# Redesigning a nanobody against a YbaB/EbfC family protein

The target was a YbaB/EbfC family DNA-binding protein from a Streptosporangiales bacterium.

Target sequence: MSALDDLQTKAQAARDALDTPEGVVSELDSETGDVAGRFVALGSETPAQVLQQAGSDALTRAREYLVQARGALDDYVAACEQAKGSGGD

Starting nanobody, numbered sequentially along the chain: QVQLVESGGGLVQAGGSLRLSCAASGFTFSSYVMHWYRQAPGKEREWVAAIGSSGSSTHYADSVKGRFTISRDNAKNTVYLQMNSLKPEDTAVYYCNVSVRLSTGGYRHYWGQGTQVTVSA

Structure prediction before any mutation:
Amino acid sequence: MSALDDLQTKAQAARDALDTPEGVVSELDSETGDVAGRFVALGSETPAQVLQQAGSDALTRAREYLVQARGALDDYVAACEQAKGSGGD
Amino acid sequence: QVQLVESGGGLVQAGGSLRLSCAASGFTFSSYVMHWYRQAPGKEREWVAAIGSSGSSTHYADSVKGRFTISRDNAKNTVYLQMNSLKPEDTAVYYCNVSVRLSTGGYRHYWGQGTQVTVSA
């Protein structure tokens, strides 16, 4: 396995590992909504609003950052492929 | 253009099953996590499930765990939601969703038009 193949393998593994946190962040957002709903049912609207606003904003940014990181790793893999091609022609 | 087109919805009695499909185009489907959401009348859209780009990582909302199974076929650019043991509470429009990094470095959510699932008592 060439050195470039090793780099690509590690980068592809890293990008694939980003799938799990993207799912977890979405699951956490769902659970945050459920907890906020319980606060509303108990008449505790201020904690519910804080959770919904901060959770939604932060978790939305987290999902965006994970998608961007995946894209950056894809760019890196493309650079490895380009480096393989430059040696031959 | 990113497109997501859901199908397979319908009317089913409680305890029944349906399989939803979402056909995707306009992006590299095999590179992205795919999600299902649903929205009941008068309620906020809620997350249902997600599946990793290779299909090996799956995640579910507590309300559907053990009853719904998300899967994908990367050769067909399609994500599926197998829904078993359906309850009236599952009545909703179901949407598939993807978040995509644009070539400009930007980021966008894309949604399909949805497919209606109605579960009668």

All structures and binding outcomes described here were computed, not measured.

## Round 1: G52F and Y107S

The nanobody's Gly52, in CDR2, grazed the target's Asp19, while Tyr107 in CDR3 rested against the target's Glu64 and Val67. With both replaced, the nanobody was predicted to bind far worse and had no reliable pose. Phenylalanine may not have fitted in a glycine's space, and serine was probably too short to cover Val67. The starting design remained the running best.

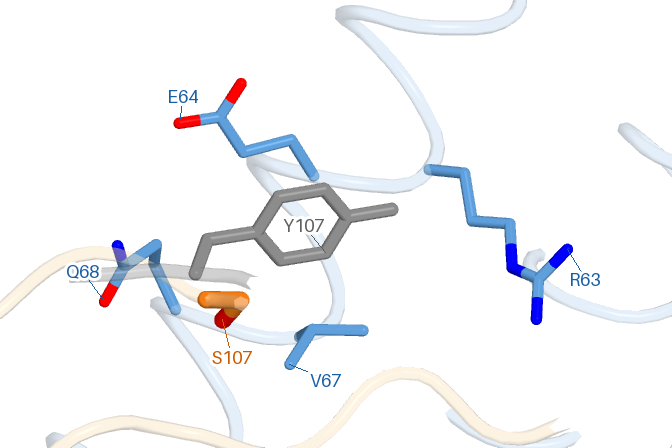
Y107S on the earlier pose near Glu64 and Val67, with the old side chain gray, the new one orange and target residues blue. Only one of the repeated predictions is pictured each time, with dashes for its possible hydrogen bonds; some don't hold up in repeat predictions, and the text doesn't count them.

## Round 2: V33F and G106S

Val33 in CDR1 sat against the target's Asp19 and Glu22, and Gly106 in CDR3 brushed its Gln68. This pair was computed to be highly unfavorable and was dropped. No trustworthy complex emerged. An aromatic ring could have crowded the helix where valine fitted, though the loop may also have needed glycine's flexibility.

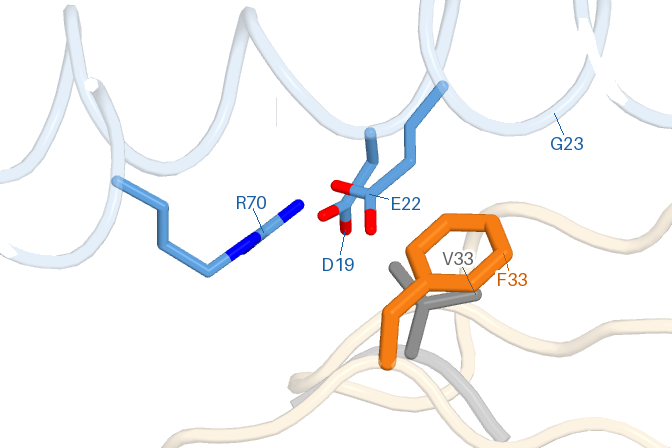
V33F beside the target's Asp19 and Glu22.

## Round 3: N97Y and Y107L

Both substitutions fell in CDR3, where Asn97 hydrogen-bonded to the target's Arg63 and Tyr107 lay on Glu64 and Val67. Together they were predicted to be harmless but no real help, so the running best stood.

Tyr97 hardly reached Arg63, and the nanobody's His35 and Ser99 also lost their hydrogen bonds to it. Leu107, however, kept the old packing and added Gln68, while His59 gained contact with the target's Glu27. Extra packing may have offset the missing bonds.

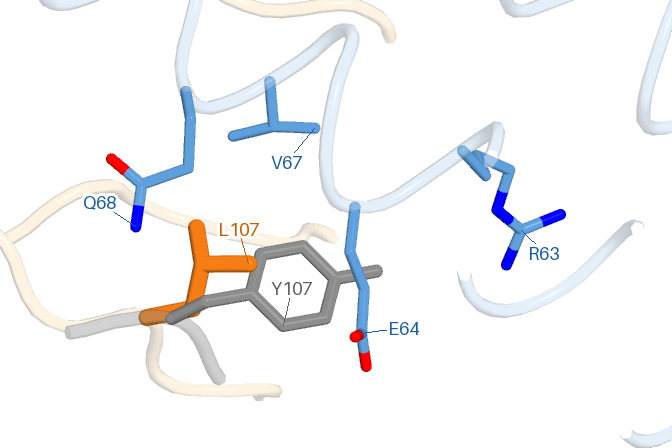
Y107L among the target's Glu64, Val67 and Gln68.

## Round 4: S53P and S54E

In CDR2, Ser53 hydrogen-bonded to the target's Asp19 through both backbone and side chain, and Ser54 only skimmed that aspartate. The substitutions were expected to reduce affinity sharply and were discarded. The variant could not be placed with confidence. Proline has neither a backbone NH nor a hydroxyl to donate, and glutamate probably put unwelcome negative charge near Asp16 and Asp19.

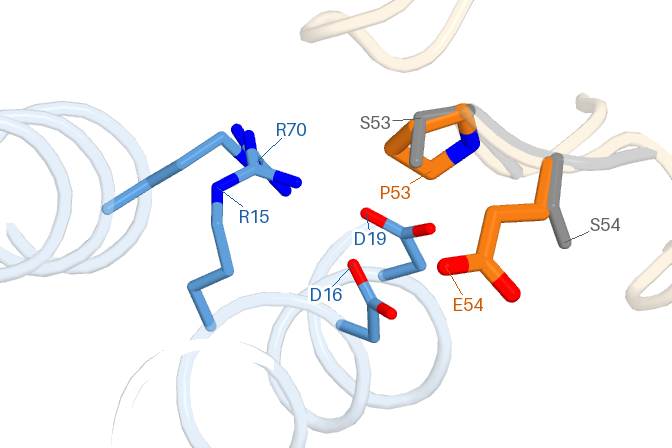
S53P and S54E on the earlier pose, near the target's Asp16 and Asp19.

## Round 5: S54H and S99L

Ser54 had only its faint contact with Asp19, whereas Ser99 in CDR3 hydrogen-bonded to the target's Arg63. The variant was predicted to bind better and became the running best.

His54 reached the target's Asp16, packing against it and forming a hydrogen bond. Leu99 traded serine's bond for packing on Arg63, Glu64 and Val67, plausibly because leucine suits both valine and the hydrocarbon stems of charged residues. Elsewhere on the nanobody, Tyr107 gained a hydrogen bond to Glu64, while Tyr37 and His109 lost their contacts with Arg63. Either substitution, or both, could have supplied the gain.

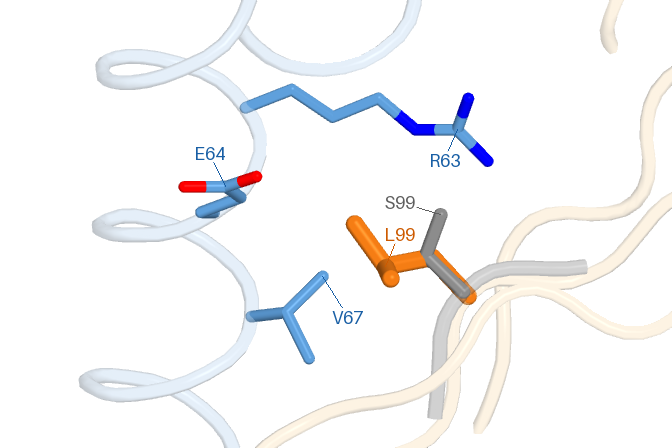
S99L next to the target's Arg63, Glu64 and Val67.

## Round 6: H59Y and R101H

His59 in CDR2 lay over the target's Gly23 and Val24. Arg101 in CDR3 packed against Gln68 and Gly71, hydrogen-bonded to Gln68 and the Gly71 backbone, and formed a salt bridge with Asp75. The new design was superior by the score, and both substitutions were carried forward.

Tyr59 covered Gly23 and Glu27, while His101 retained only the packing on Gly71. The nanobody's Tyr32 now met Arg70, and Tyr37 regained its bond to Arg63, but the Ser57 bond to Thr20 and the Lys65 salt bridge with Glu27 disappeared. A helical glycine leaves a flat patch that may suit a broad ring. Still, with so many polar interactions lost, the contacts did not fully explain the improvement.

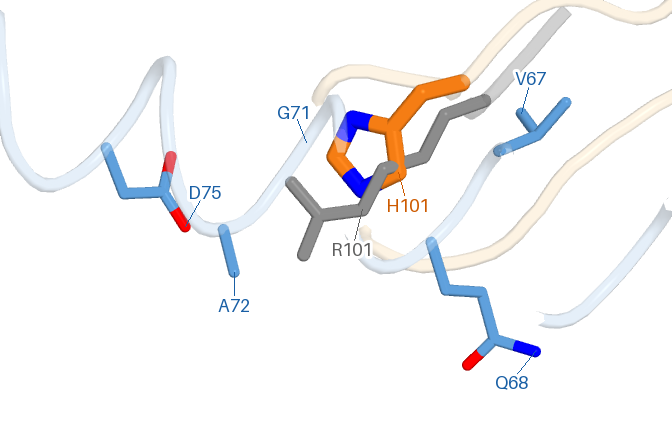
R101H with the target's Gln68, Gly71 and Asp75.

## Round 7: G52S and S53Y

These CDR2 neighbors both faced the target's Asp19, Gly52 touching it lightly and Ser53 hydrogen-bonding to it. Replacing them was predicted to be very harmful, and the running best was kept. No dependable binding arrangement was found. Tyrosine could not have put its hydroxyl where serine's had been, and even a small side chain at position 52 may have disturbed the turn.

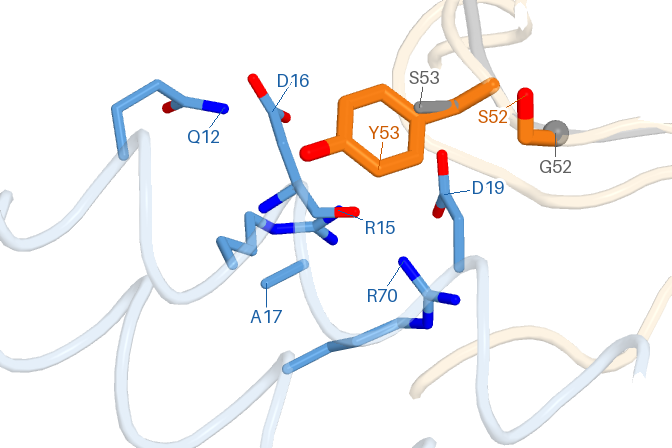
G52S and S53Y on the earlier pose, near the target's Arg15, Asp16 and Asp19.

## Round 8: V33Y and H35S

In CDR1, Val33 contacted the target's Asp19 and Glu22. His35 hydrogen-bonded to both Glu22 and Arg63 and also leaned on the arginine. The variant was far inferior by the score, lacked a convincing pose and was set aside. Serine was probably too short to bridge those two target residues, while tyrosine raised the same crowding concern as phenylalanine in round 2.

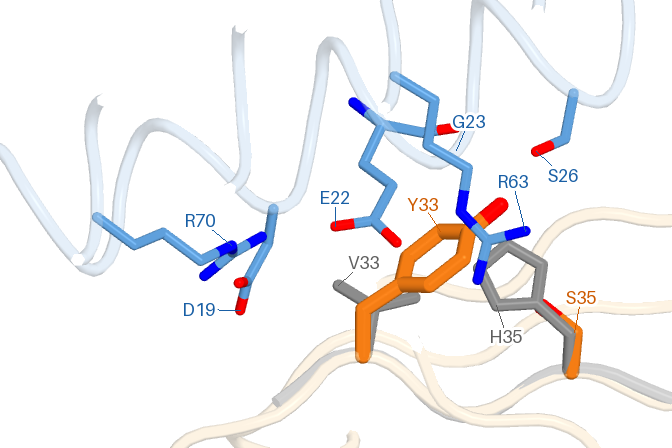
V33Y and H35S on the earlier pose, facing the target's Asp19, Glu22 and Arg63.

## Round 9: Y59V and L99F

The nanobody's Tyr59 covered Gly23 and Glu27, and its Leu99 nestled among Arg63, Glu64 and Val67. Much worse binding was predicted for this pair, which was not kept. Its position on the target was uncertain. Valine may have covered too little of the glycine patch, or the rigid phenylalanine may have overfilled the space that held leucine.

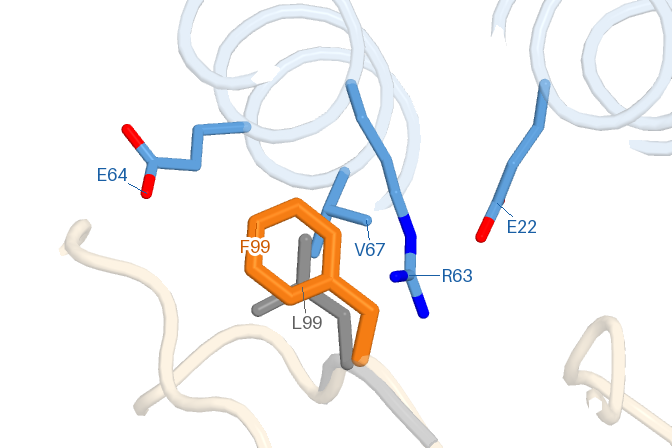
L99F on the earlier pose, against the target's Arg63, Glu64 and Val67.

## Round 10: Y59D and N97G

This round replaced Tyr59, the ring over Gly23 and Glu27, along with Asn97, a hydrogen-bond partner of Arg63. The combination was computed to be strongly unfavorable, leaving the running best in place. There was no credible pose to inspect. Aspartate could have repelled Glu27, and glycine removed the side chain that met Arg63. Round 3 had tolerated losing that bond, so its loss alone seemed an incomplete explanation.

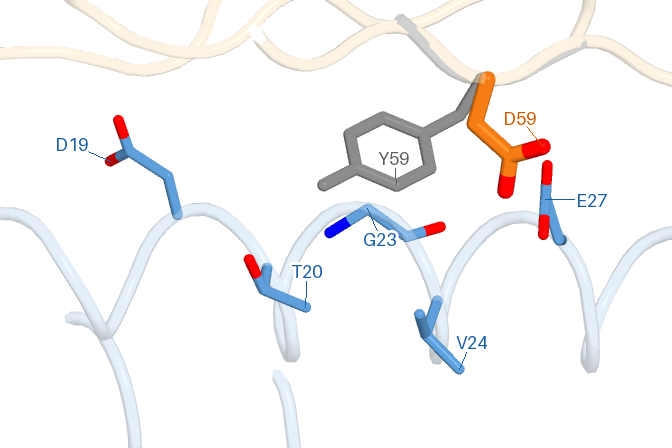
Y59D on the earlier pose, above the target's Gly23 and Glu27.

## Round 11: S57D and Y107S

Ser57 in CDR2 made glancing contact with the target's Asp19. Tyr107 by now hydrogen-bonded to Glu64 and packed against Glu64 and Gln68. A large reduction in affinity was expected, and neither substitution was retained. The modelling did not settle on a complex. Likely liabilities were a new carboxylate beside Asp19 and, as in round 1, the loss of bulk at position 107.

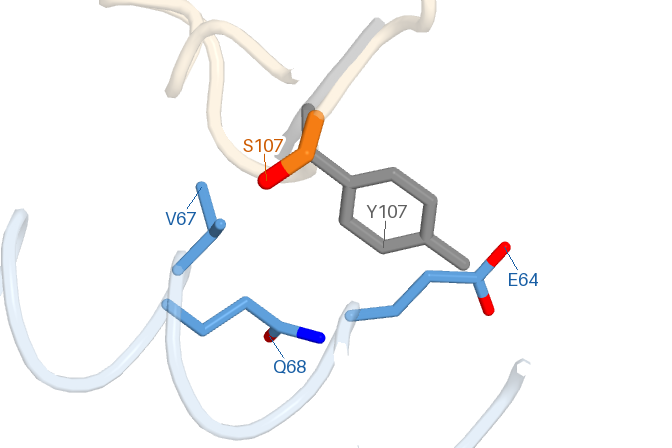
Y107S on the earlier pose, with the target's Glu64, Val67 and Gln68.

## Round 12: V33T and Y107F

Two conservative substitutions altered Val33, which lay against Asp19 and Glu22, and Tyr107, which bonded to Glu64 and also touched Gln68. The nanobody was predicted to bind much worse, with no reliable pose, and the running best held.

Threonine resembles valine in shape but is polar, which may be costly in a close-packed spot. Phenylalanine lacks the hydroxyl for bonding to Glu64. Yet leucine lacks it too and had been tolerated in round 3, before that bond appeared, so the cause remained unclear.

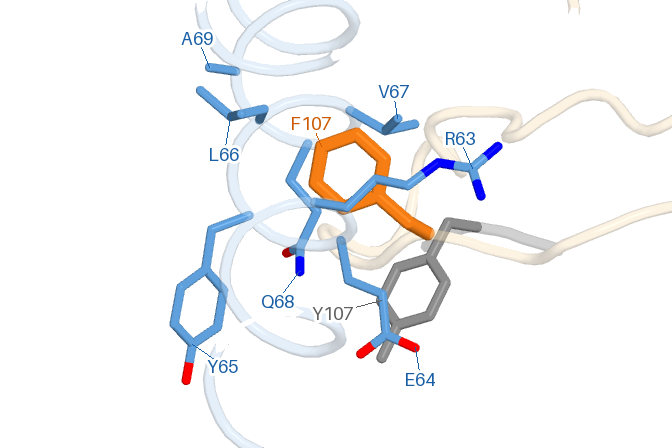
Y107F on the earlier pose, alongside the target's Glu64, Val67 and Gln68.

## Round 13: Y59D and Y107F

Here both tyrosines changed: Tyr59 over the target's Gly23 and Glu27, and Tyr107 against its Glu64 and Gln68. This variant was also far inferior by the score and was rejected. It gave no trustworthy pose. Charge repulsion at Glu27 and a missing bond to Glu64 were both plausible, but neither substitution had been tested alone.

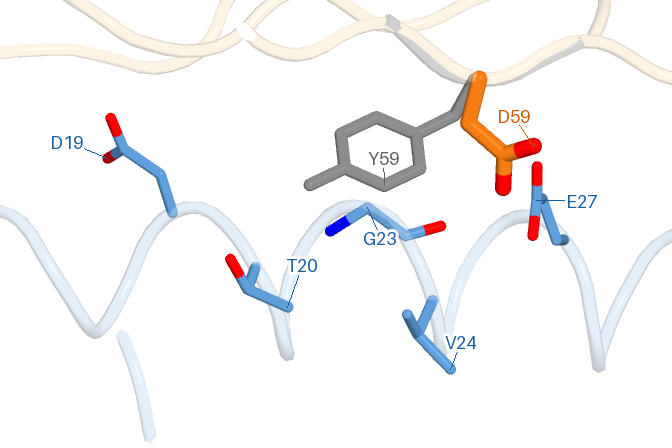
Y59D on the earlier pose, near the target's Gly23, Val24 and Glu27.

## Round 14: H35W and H101Y

The nanobody's His35 linked the target's Glu22 and Arg63, and His101 rested on Gly71. Enlarging both rings was predicted to be severely harmful, so the histidines stayed. No pose was well supported. Tryptophan probably could not reproduce histidine's compact bridge between an acid and a base, although tyrosine may also have fitted poorly over Gly71.

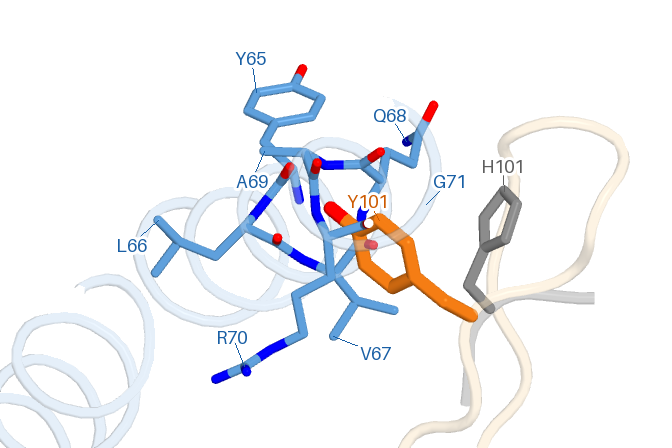
H101Y on the earlier pose, close to the target's Gln68, Arg70 and Gly71.

## Round 15: Y32L and Y59L

Tyr32 in CDR1 leaned on the target's Arg70, and Tyr59 lay across Gly23 and Glu27. The two leucines were computed to be very unfavorable and were not adopted.

The nanobody took up a different pose, in which Leu32 had no consistent target contact and Leu59 met Glu22, Arg63 and Val67. Those new contacts reflected the relocation of the whole binder. The flat rings may have helped hold the original orientation.

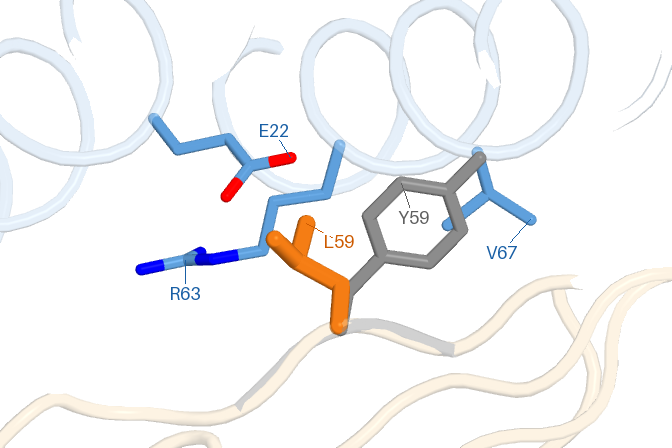
Y59L near the target's Glu22, Arg63 and Val67, with the old binder overlaid on the new pose.

## Round 16: G52L and V100F

Both original residues had marginal contacts, Gly52 with the target's Asp19 and Val100 in CDR3 with its Val67. The larger side chains were expected to reduce affinity greatly, and the running best was unchanged. The complex could not be modelled with confidence. Phenylalanine, serine and now leucine at position 52 had all accompanied steep declines, suggesting a need for glycine, though each came with a second substitution.

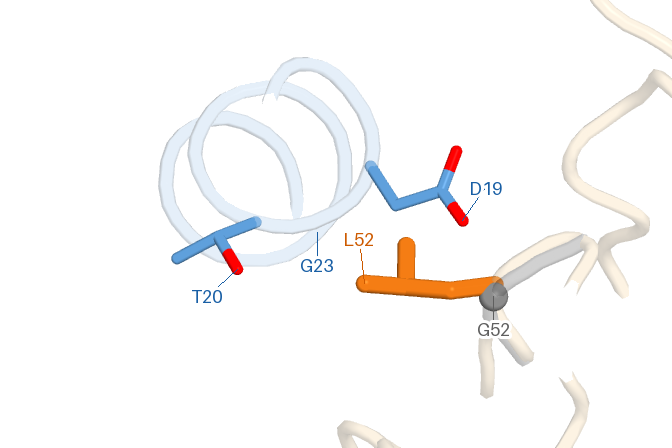
G52L on the earlier pose, beside the target's Asp19, Thr20 and Gly23.

## Round 17: Y32E and N97Q

Each of these nanobody residues met a target arginine: Tyr32 packed against Arg70, and Asn97 hydrogen-bonded to Arg63. The prediction was for far worse binding, without a dependable pose, and the pair was dropped. Glutamate might have been attracted to Arg70, but it offered no ring to pack there. Glutamine may have misplaced its amide, though the tolerance of tyrosine in round 3 argued against a simple size limit.

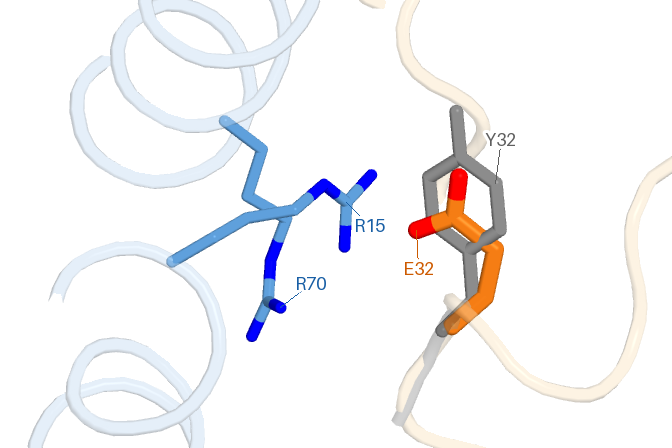
Y32E on the earlier pose, with the target's Arg15 and Arg70.

## Round 18: H54S and H101K

His54 packed against and hydrogen-bonded to the target's Asp16, while His101 sat on Gly71. These substitutions were predicted to be markedly harmful and were not kept.

The pose shifted. Ser54 merely brushed Asp19, and Lys101 made only faint contact with Val67, Gly71 and Asp75, without the salt bridge arginine had once formed. Loosening both sites together may explain the decline, since the starting design had managed with Ser54 while Arg101 was well engaged.

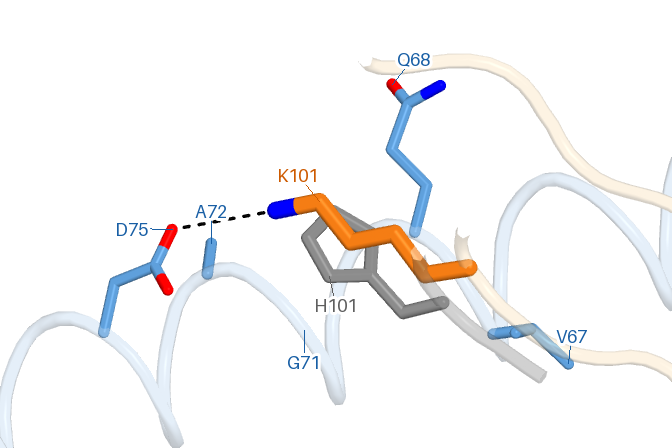
H101K near the target's Val67, Gly71 and Asp75.

## The best design

The round 6 design, carrying S54H, H59Y, S99L and R101H, was best overall. It was predicted to bind better than the starting nanobody, with a confidently modelled interface.

Final sequence: QVQLVESGGGLVQAGGSLRLSCAASGFTFSSYVMHWYRQAPGKEREWVAAIGSHGSSTYYADSVKGRFTISRDNAKNTVYLQMNSLKPEDTAVYYCNVLVHLSTGGYRHYWGQGTQVTVSA

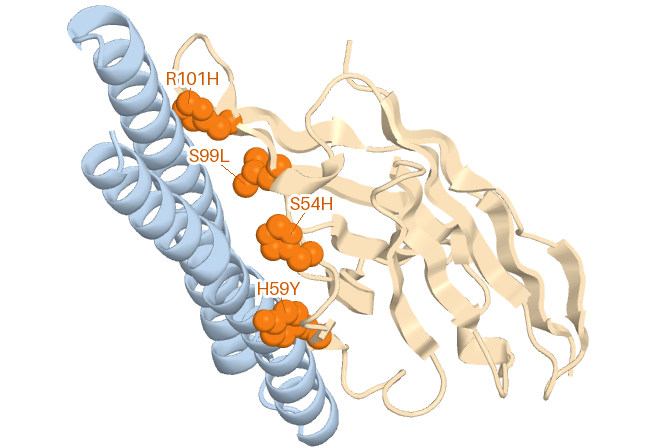
The whole final complex, with the target pale blue, the nanobody pale orange and the side chains that differ from the start as orange spheres.

## What this target wants from a binder

The predictions favored a binder spanning two helical stretches of the target, roughly Arg15 to Ser30 and Arg63 to Gly71. Because substitutions always came in pairs, preferences at individual positions remain inferences.

Along the first, largely acidic stretch, they favored hydrogen-bond donors and a close fit. The nanobody's His54 met Asp16, Ser53 met Asp19, and the Ser31 backbone bonded to Arg15. Gly52 and Val33 suited the apparently tight space near Asp19, while aromatic Tyr59 and framework Trp47 covered the surface from Gly23 to Ser30.

On the second stretch, the target's Arg63 was the hub. It bonded to the nanobody's Tyr37, Asn97 and His35, whose compact polar ring also reached Glu22. Around it, the predictions favored medium-sized, nonpolar Leu99 against Val67, a bulky residue such as Tyr107 by Glu64 and Gln68, and the rings of Tyr32 on Arg70 and His101 on Gly71.

The predictions argued against adding acidic residues at binder positions 54, 57 and 59, enlarging Gly52 or Val33, replacing Ser53 or His35, giving up the rings at 32 and 59, and shrinking Tyr107 to serine. Overall, they favored well-fitted packing around a few central hydrogen bonds, even at the cost of outlying salt bridges.